# Side-chain swaps in a nanobody against a bacterial transcriptional regulator

## The starting design

The starting design is a nanobody (VHH) of 116 residues, modelled against a largely helical bacterial transcriptional regulator, possibly a single domain of the full protein.

Target sequence: MVLTRDFKETVKERAARDPAFAKAMLDEAATAFLNGEPHVARLILRDLVNASVGFEALAAQTNRPSKSLHRMLSEKGNPSMDNLAAIFGAVRERLGVSIVAHAVELA

Starting nanobody: EVQLVESGGGLVQPGRSLTLSCAASGFTISNYIMGWYRQAPGKQRELVAAIFSKLINYADSVKGRFTISRDNAKNSIYLQMNSLRPEDTALYYCAAGKYSPDGAYWGQGTQVTVSS

The two are predicted to dock like this:
Amino acid sequence: MVLTRDFKETVKERAARDPAFAKAMLDEAATAFLNGEPHVARLILRDLVNASVGFEALAAQTNRPSKSLHRMLSEKGNPSMDNLAAIFGAVRERLGVSIVAHAVELA
Amino acid sequence: EVQLVESGGGLVQPGRSLTLSCAASGFTISNYIMGWYRQAPGKQRELVAAIFSKLINYADSVKGRFTISRDNAKNSIYLQMNSLRPEDTALYYCAAGKYSPDGAYWGQGTQVTVSS
């Protein structure tokens, strides 16, 4: 319980001041989603948005209400593929990166 | 049954190094936030270091001296503690938590004492 809160607070603080760490958070969110952990992906994206972009800017960029984006990225959220793609697109554009995925053999 | 078992604690002189290990059983540490906490007598338990995949963070007091690492094949995490100081004296706990608020596991702790 305390560990999760402590970790999330420390990663948000670092993402706010370290662009390379913010980019690593985006990588981890994409990785979590593609490996079947969408609940982890949503929560990492939520923390990254709070630390870097902000939900008002995300709402403007995606043309979606801020309340809807908060709900989509909540623990119980279930964004559509199009909504999730729009969120990833906005965040990666704001961070100035592209994401490339590569499948690797399971160990 | 879920277990986290710390080892590697001991009595060391200031300036020396020590490596703590934490072996997990009953669950797979991938997808967990893994961390080290410490508690000195009369003080509150504090986070020392935490790792989730490639995301790593440290308490300011240990940054540059301590390194957390993870070995998924051995289902273990480690804490390399360099340049130890008397202020690092504490009971060190391994902890595991999911990125969501569900569930947390704690080890029993391993004592580190830094003294002349």
């Amino acid at each position: 319980m305390v560990l999760t809160r402590d970790f999330k607070e420390t990663v948000k603080e670092r993402a706010a001041r370290d662009p390379a760490f913010a980019k690593a958070m985006l990588d981890e969110a994409a990785t979590a989603f593609l490996n079947g952990e969408p609940h982890v992906a949503r929560l990492i994206l939520r923390d990254l948005v709070n630390a870097s972009v902000g939900f008002e800017a995300l709402a403007a960029q995606t043309n979606r209400p801020s309340k809807s984006l908060h709900r989509m990225l909540s623990e119980k959220g279930n964004p559509s593929m199009d909504n999730l793609a729009a969120i990833f697109g906005a965040v990666r554009e704001r961070l100035g990166v592209s994401i490339v995925a590569h499948a690797v053999e399971l160990a | 049954e879920v277990q986290l078992v710390e080892s590697g604690g001991g009595l060391v002189q200031p300036g020396r190094s020590l490596t703590l290990s934490c072996a997990a059983s009953g669950f797979t540490i991938s997808n967990y936030i893994m961390g080290w906490y410490r508690q000195a007598p009369g003080k509150q338990r504090e986070l020392v270091a935490a790792i989730f995949s490639k995301l790593i963070n440290y308490a300011d007091s240990v940054k540059g001296r301590f390194t957390i690492s993870r070995d998924n094949a051995k289902n273990s995490i480690y804490l390399q503690m360099n340049s130890l100081r008397p202020e690092d004296t504490a009971l060190y706990y391994c902890a595991a938590g999911k990125y969501s608020p569900d569930g947390a596991y704690w080890g029993q702790g391993t004592q580190v004492t830094v003294s002349s």

Residues are numbered sequentially along each chain, not by an antibody scheme. All structures here are predictions, and every change in binding is computed from them rather than measured.

The nanobody gathers around the target's first helix. Binder residues Ile33 in CDR1, Ala50 and Phe52 in CDR2, and Tyr99 in CDR3 all touch target Phe7. The framework joins in, with Tyr37 hydrogen-bonding to target Asp6 and the backbone of target Leu3. Binder Leu55 rests on a neighboring patch around target Phe21. Like charges come close in two places: binder Lys63 near target Arg17, and binder Asp102 near target Glu75.

Each variant is built on, and compared with, the best design so far, called the baseline. Swaps always name binder residues.

## Ile56Thr + Tyr99Phe

With Ile56Thr + Tyr99Phe, the modelled interface deteriorates sharply. In the baseline, the Ile56 backbone hydrogen-bonds to target Arg14, while Tyr99 lies against target Phe7, Lys8, Leu43 and Ile44 and hydrogen-bonds to Asp47. Phenylalanine lacks the hydroxyl for that last bond, a plausible cost. However, the variant cannot be placed reliably on the target, and neither swap can be blamed alone.

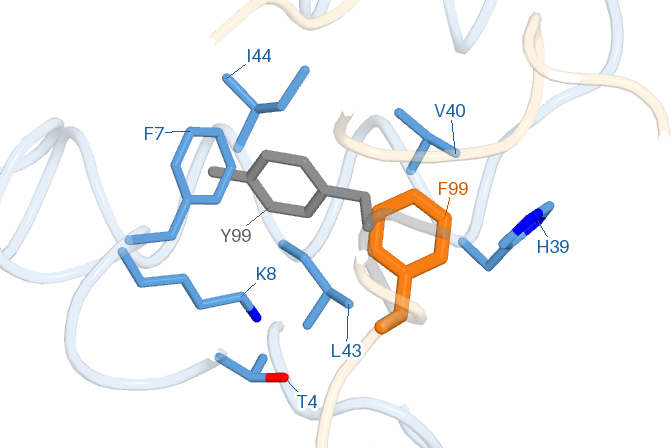
Tyr99Phe near target Phe7, Lys8, Leu43 and Ile44, with the old side chain gray, the new one orange and target residues blue. The close-ups each come from a single predicted structure, whose polar contacts are dashed; the text goes by what most predictions agree on, which may be fewer bonds.

## Ser53Arg + Asp102Asn

Ser53Arg + Asp102Asn scores above the baseline. Ser53 hydrogen-bonds to target Glu28; the longer, positive arginine lies along that residue and reaches target Glu37 to form a salt bridge. Asn102 makes no steady contact, but removes a negative charge from beside target Glu75. Binder Asn57 also gains a hydrogen bond to target Arg14. Both swaps suit acidic surroundings, so either or both may be responsible. The pair is carried forward.

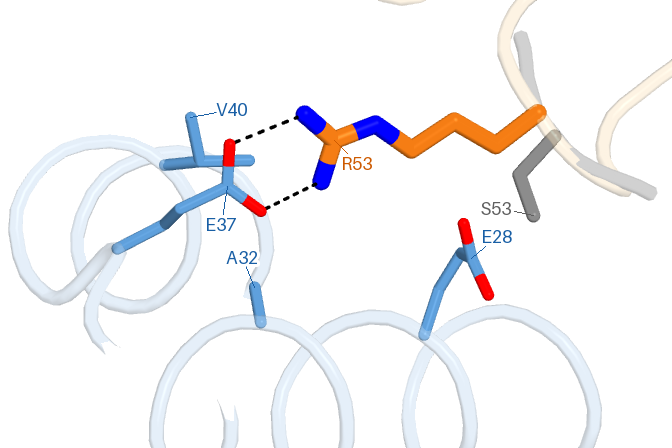
Ser53Arg beside target Glu28, Ala32, Glu37 and Val40.

## Leu55Val

Leu55Val is computed to be strongly unfavorable. Leu55, in CDR2, spans target Phe21, Ala24, Met25 and Glu28, a mostly nonpolar helix surface. Valine is also nonpolar, but it is shorter and branches next to the backbone. It probably cannot cover the same patch, although the variant gives no trustworthy structure to check.

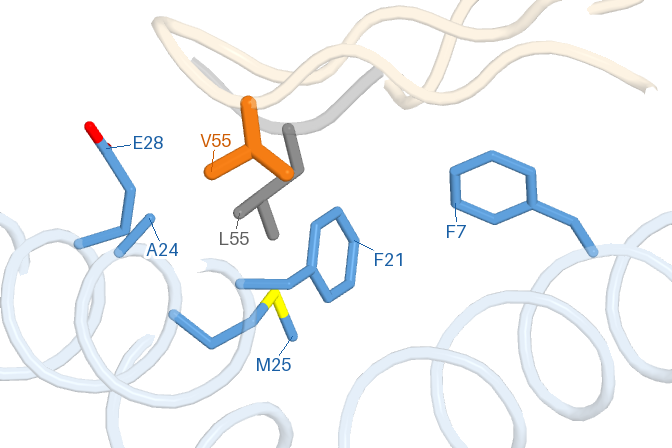
Leu55Val with target Phe21, Ala24, Met25 and Glu28.

## Asn57Asp

Asn57Asp scores far below the baseline. Asn57, in CDR2, touches target Thr10 and hydrogen-bonds to its backbone and to target Arg14. Aspartate might seem a natural partner for arginine, but it loses the amide's hydrogen-bond donor and is costly to shield from water. Partly burying a charge may be the problem; the new contacts are too uncertain to say.

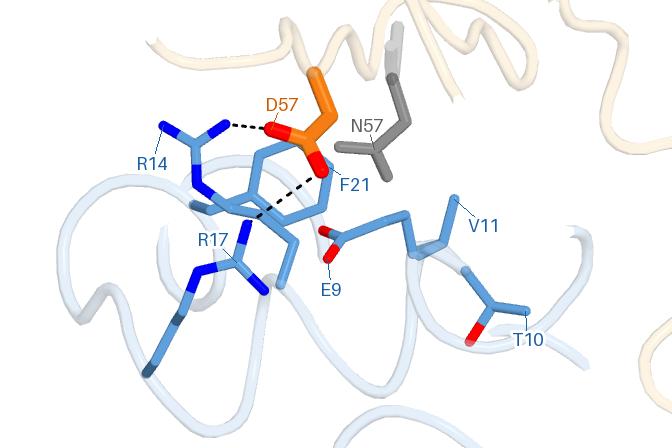
Asn57Asp near target Thr10, Val11, Arg14 and Phe21.

## Gly35Glu

Gly35Glu is predicted to be very harmful. Gly35, in CDR1, only grazes target Leu3. Glutamate brings both bulk and charge beside that hydrophobic residue, where there is presumably little room for either. No dependable arrangement of the complex emerges.

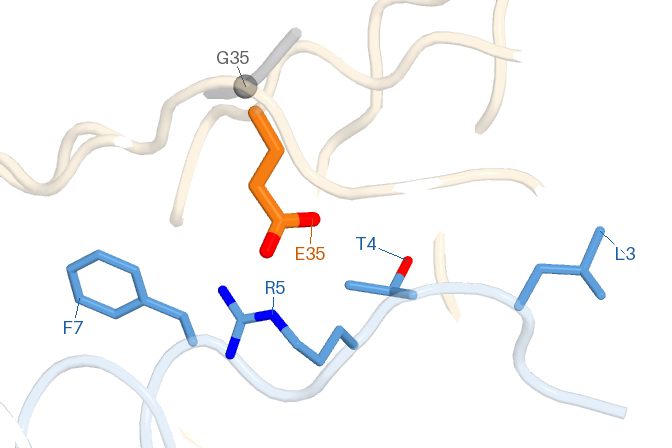
Gly35Glu with target Leu3, Thr4, Arg5 and Phe7.

## Ile33Leu

The modelled interface deteriorates greatly with Ile33Leu. Ile33 fits against target Leu3, Thr4 and Phe7 at the center of the site, whereas the leucine variant has no well-defined placement. The two side chains are isomers of similar hydrophobicity, which suggests that the position of the branch matters here.

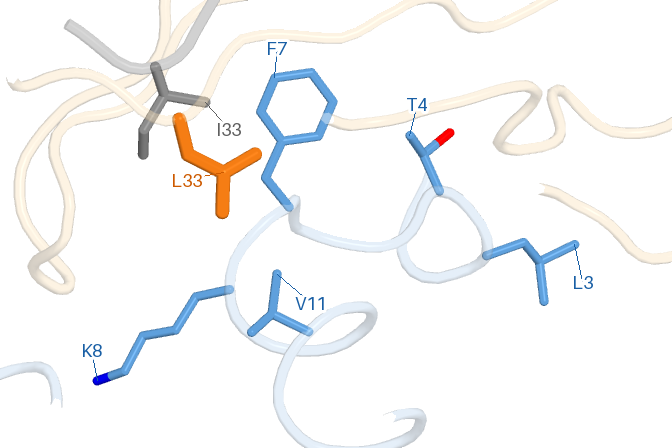
Ile33Leu beside target Leu3, Thr4 and Phe7.

## Ile33His

Ile33His scores well below the baseline, by a large margin. A flat, polar ring replaces the branched hydrocarbon that meets target Leu3, Thr4 and Phe7. Histidine's contacts cannot be assigned with confidence, but it probably matches this surface poorly in both shape and polarity.

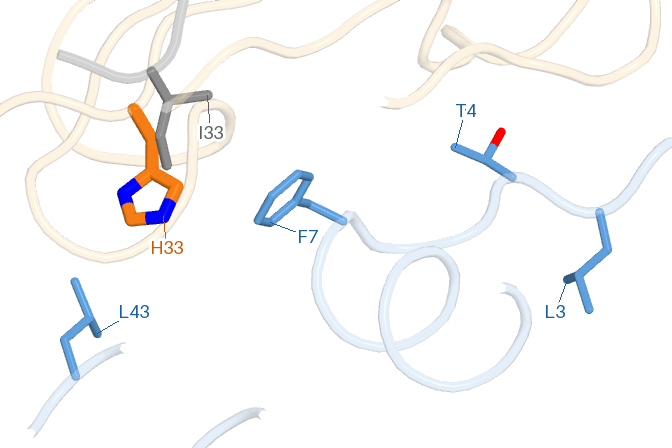
Ile33His among target Leu3, Thr4, Phe7 and Leu43.

## Gly97Ile

Gly97Ile is computed to be highly unfavorable. Gly97, in CDR3, makes only glancing contact with target Leu3 and Thr4, and the backbone of its neighbor Lys98 hydrogen-bonds to that same Thr4. A side chain may crowd this close approach or change the loop's shape. The prediction leaves the variant's position unresolved.

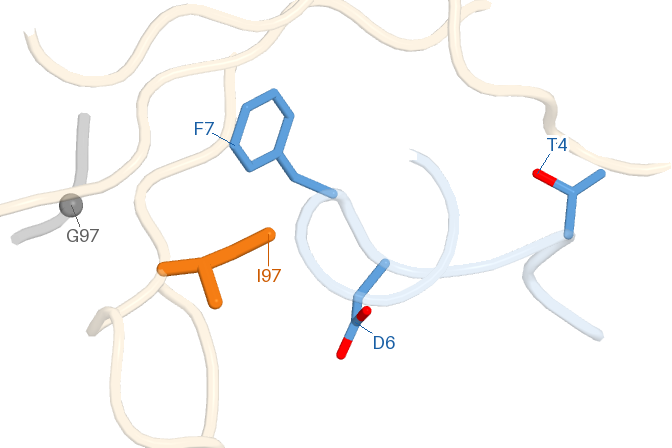
Gly97Ile near target Thr4, Asp6 and Phe7.

## Arg53Pro

Arg53Pro is predicted to be severely harmful. Proline cannot reproduce arginine's reach along target Glu28 or its salt bridge with target Glu37. It also restricts the backbone and removes an amide hydrogen, which could distort CDR2. Without a reliable structure, these explanations cannot be separated.

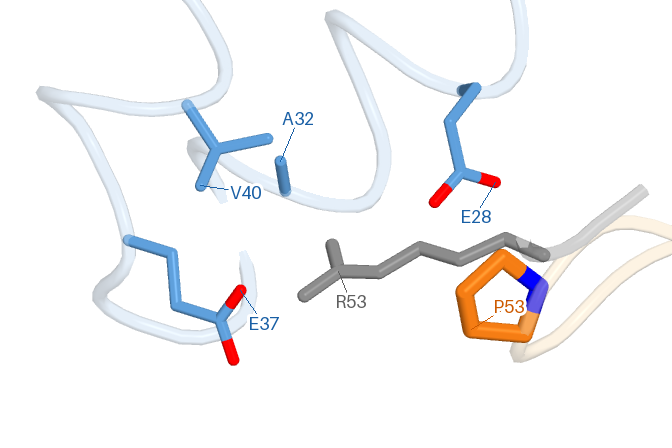
Arg53Pro with target Glu28, Ala32, Glu37 and Val40.

## Leu55Ile

Leu55Ile scores below the baseline. Isoleucine keeps target Phe21 and Glu28 and picks up Phe7, but gives up Ala24 and Met25. Binder Lys54 gains contact with target Glu28, while binder Ile56 and Asn57 lose their hydrogen bonds to target Arg14. Together with valine, this suggests that branching next to the backbone fits the patch less well than leucine's more distant fork.

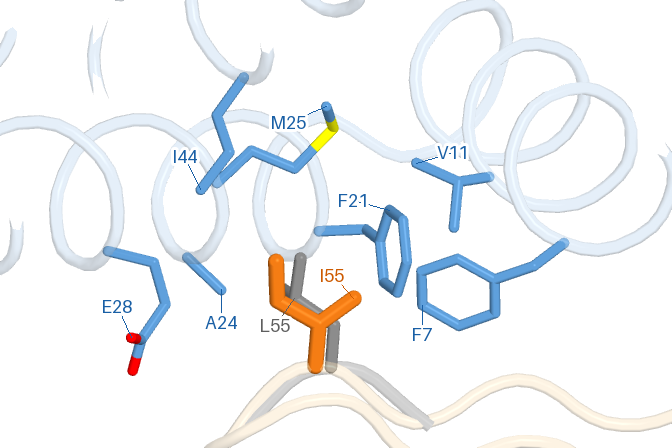
Leu55Ile among target Phe7, Phe21, Ala24, Met25 and Glu28.

## Asn57Tyr + Gly97His

The modelled interface deteriorates with Asn57Tyr + Gly97His. Tyr57 leans on target Thr10 and Arg14 without asparagine's hydrogen bonds, and His97 reaches target Phe7. Binder Leu47 gains contact with target Thr10, binder Tyr58 a backbone hydrogen bond to target Arg14, and binder Asp60 a salt bridge with target Arg17.

At the center, however, binder Ile33 loses target Leu3 and Thr4, and binder Tyr37 loses its bond to target Asp6. These losses seem to outweigh the gains, though each swap's share is unknown.

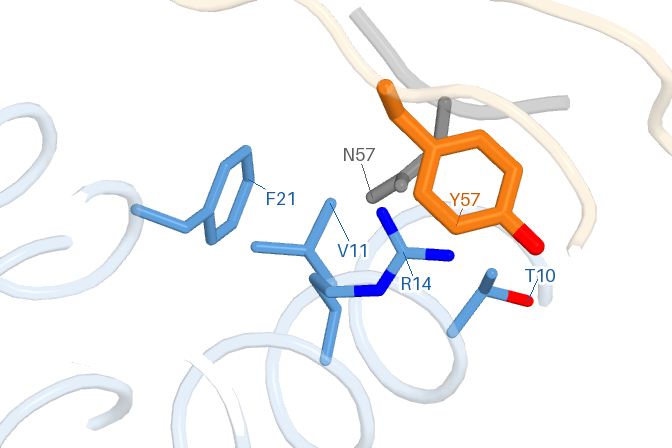
Asn57Tyr beside target Thr10, Val11, Arg14 and Phe21.

## Ala95Gly

Ala95Gly is computed to be very unfavorable. Ala95, at the base of CDR3, just brushes target Leu3, and the variant cannot be positioned with any certainty. So light a contact does not explain the result. The methyl group may instead support the nanobody's own structure, which glycine would loosen.

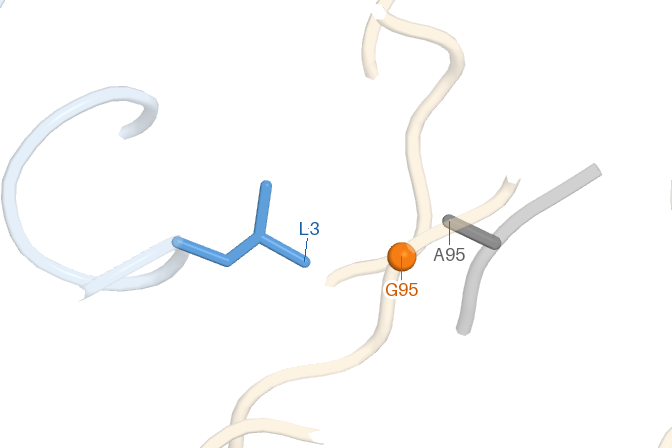
Ala95Gly next to target Leu3.

## Asn57Ile

With Asn57Ile, the modelled interface improves. Isoleucine gives up asparagine's hydrogen bonds to target Thr10 and Arg14, but stays against Thr10 and adds contact with target Phe7. Binder Ile56 loses its backbone bond to target Arg14, while binder Lys54 settles against target Glu28.

Extending the nonpolar cluster around target Phe7 appears to be worth more than polar bonds for which water competes. That reading also fits the aspartate result. Ile57 joins the baseline.

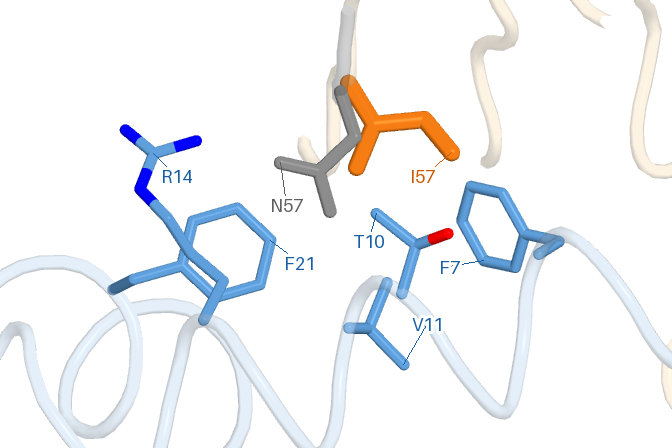
Asn57Ile with target Phe7, Thr10, Val11, Arg14 and Phe21.

## Ile33Arg

Ile33Arg scores far below the new baseline. Arginine keeps target Phe7 but loses Leu3 and Thr4, and the nanobody shifts. Binder Tyr37 and Lys54 lose hydrogen bonds to target Asp6 and Glu28, respectively. Binder Phe52 leaves target Phe7, and binder Lys63 approaches the like charge of target Arg14.

A salt bridge from binder Asp60 to target Arg17 and contact between binder Ser100 and target Phe7 do not compensate. As with leucine and histidine, the likely cause is losing isoleucine's particular fit.

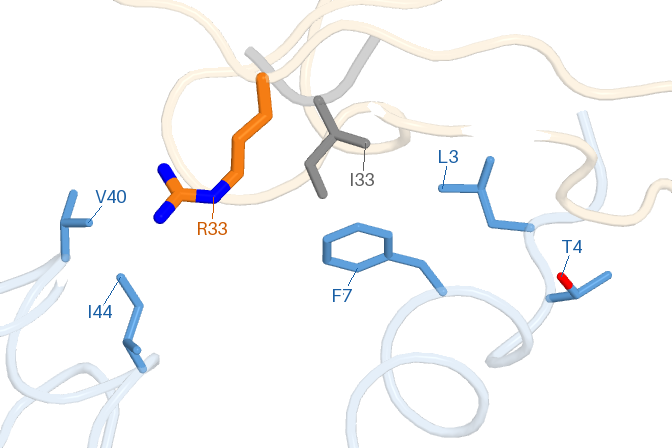
Ile33Arg near target Leu3, Thr4, Phe7, Val40 and Ile44.

## Tyr99Trp

Tyr99Trp is predicted to be strongly harmful. Like tyrosine, tryptophan touches target Phe7, Lys8, Leu43 and Ile44 and hydrogen-bonds to Asp47, which it now also presses against. The contacts therefore do not explain the drop. The larger ring may keep the same partners only in a strained geometry.

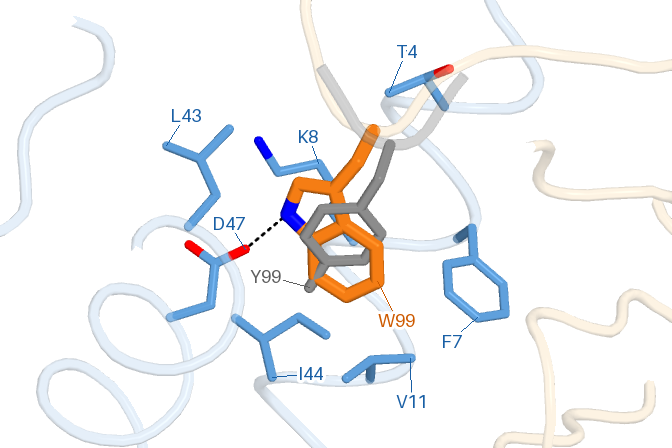
Tyr99Trp among target Phe7, Lys8, Leu43, Ile44 and Asp47.

## Pro101Asp

Pro101Asp is computed to be favorable. Pro101, in CDR3, scarcely reaches target Glu75, whereas Asp101 makes a backbone hydrogen bond to target Thr4. Because the bond uses the binder's main chain, the gain may come from removing proline's constraint more than from adding a carboxylate. Asp101 is carried forward.

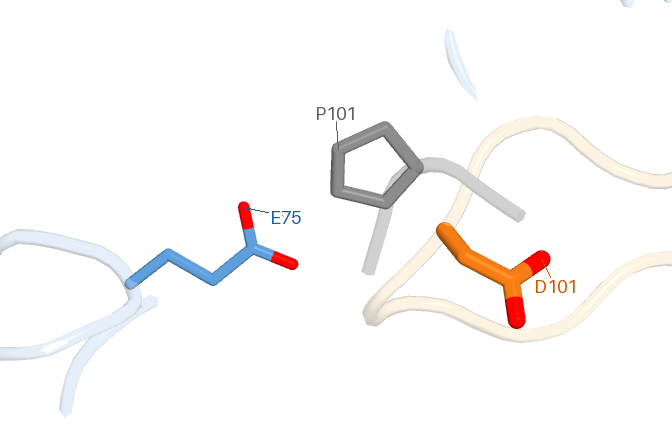
Pro101Asp with target Glu75.

## Gly97Thr

Gly97Thr scores below the updated baseline. Where glycine hardly meets target Leu3 and Thr4, threonine contacts both and hydrogen-bonds to Thr4. Those added contacts do not account for a loss. One possibility is that they cost CDR3 a conformation that glycine adopts more easily.

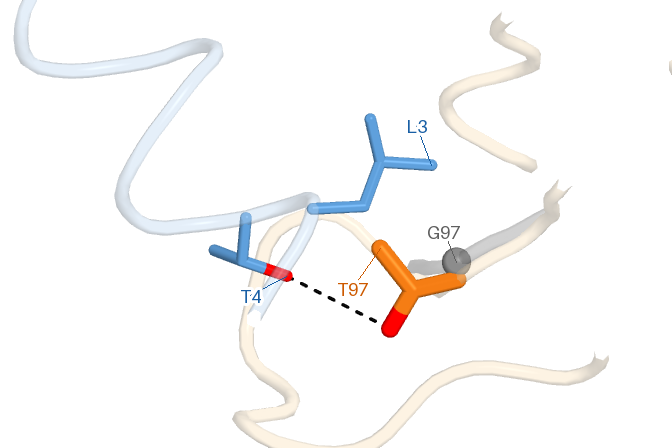
Gly97Thr beside target Leu3 and Thr4.

## Gly97Leu

With Gly97Leu, the modelled interface deteriorates sharply. Leu97 and binder Trp106 both come against target Leu3, and binder Asp60 forms a salt bridge with target Arg17. Meanwhile, binder Ile33 loses target Leu3 and Thr4, and binder Tyr37 loses its packing against Leu3. The new side chain seems to displace existing contacts, consistent with a site that is best left without added bulk.

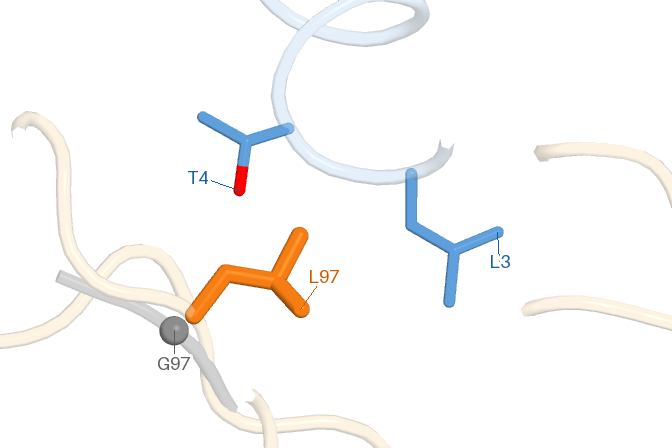
Gly97Leu next to target Leu3 and Thr4.

## Asp101Ser

Asp101Ser is predicted to be harmless, scoring about level with the baseline. Serine keeps the backbone hydrogen bond to target Thr4. This supports the inference that the main chain matters here and the negative charge is dispensable. With no clear gain, the baseline keeps Asp101.

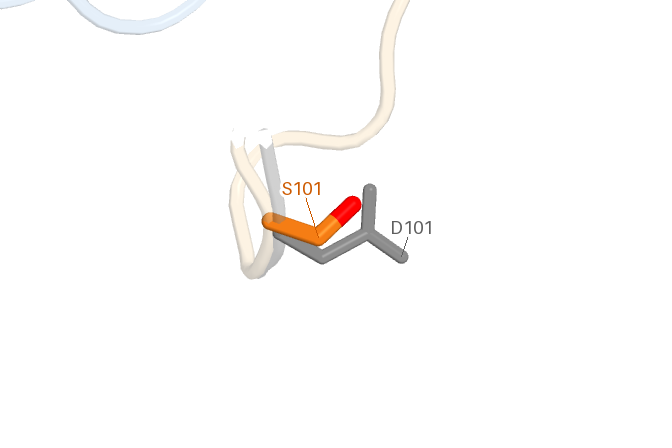
Asp101Ser, with no target residue close enough to be drawn.

## The final design

The best design carries Ser53Arg + Asn57Ile + Pro101Asp + Asp102Asn and scores far above the start.

Final nanobody: EVQLVESGGGLVQPGRSLTLSCAASGFTISNYIMGWYRQAPGKQRELVAAIFRKLIIYADSVKGRFTISRDNAKNSIYLQMNSLRPEDTALYYCAAGKYSDNGAYWGQGTQVTVSS

Its interface is predicted with confidence, though real binding remains untested. In this model, binder Ile57 touches target Phe21 as well as Phe7 and Thr10. CDR3 also engages target Met1, through a backbone-to-backbone hydrogen bond from binder Asn102 and contact with binder Ala104.

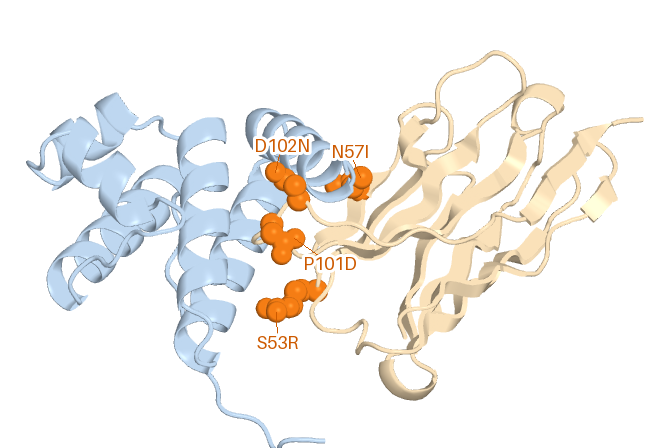
The final complex, with the target pale blue, the binder pale orange and the side chains that differ from the start as orange spheres.

## What this target wants from a binder

The predictions favor a closely fitted, largely nonpolar surface around target Leu3, Phe7 and Phe21. On the binder, this means isoleucine at 33, leucine at 55, isoleucine at 57 and tyrosine at 99, whose hydroxyl reaches target Asp47. Binder Tyr37 and Phe52 support this core, although neither was varied. Shape appears to count as much as chemical class, since even conservative swaps at 33, 55 and 99 score lower.

At the edges, the predictions favor respecting the target's acidic residues: binder Arg53 toward target Glu37 and neutral binder Asn102 in place of a like charge near target Glu75, a benefit seen for the two together. At binder position 101, aspartate and serine serve about equally, both allowing a backbone bond to target Thr4.

The changes to avoid in the binder, by these predictions, are proline at 53, a negative charge at 35 or 57, removal of the Ala95 methyl group, and added bulk at Gly97. New contacts tend not to pay when they come at the expense of the central fit against target Leu3, Thr4 and Phe7.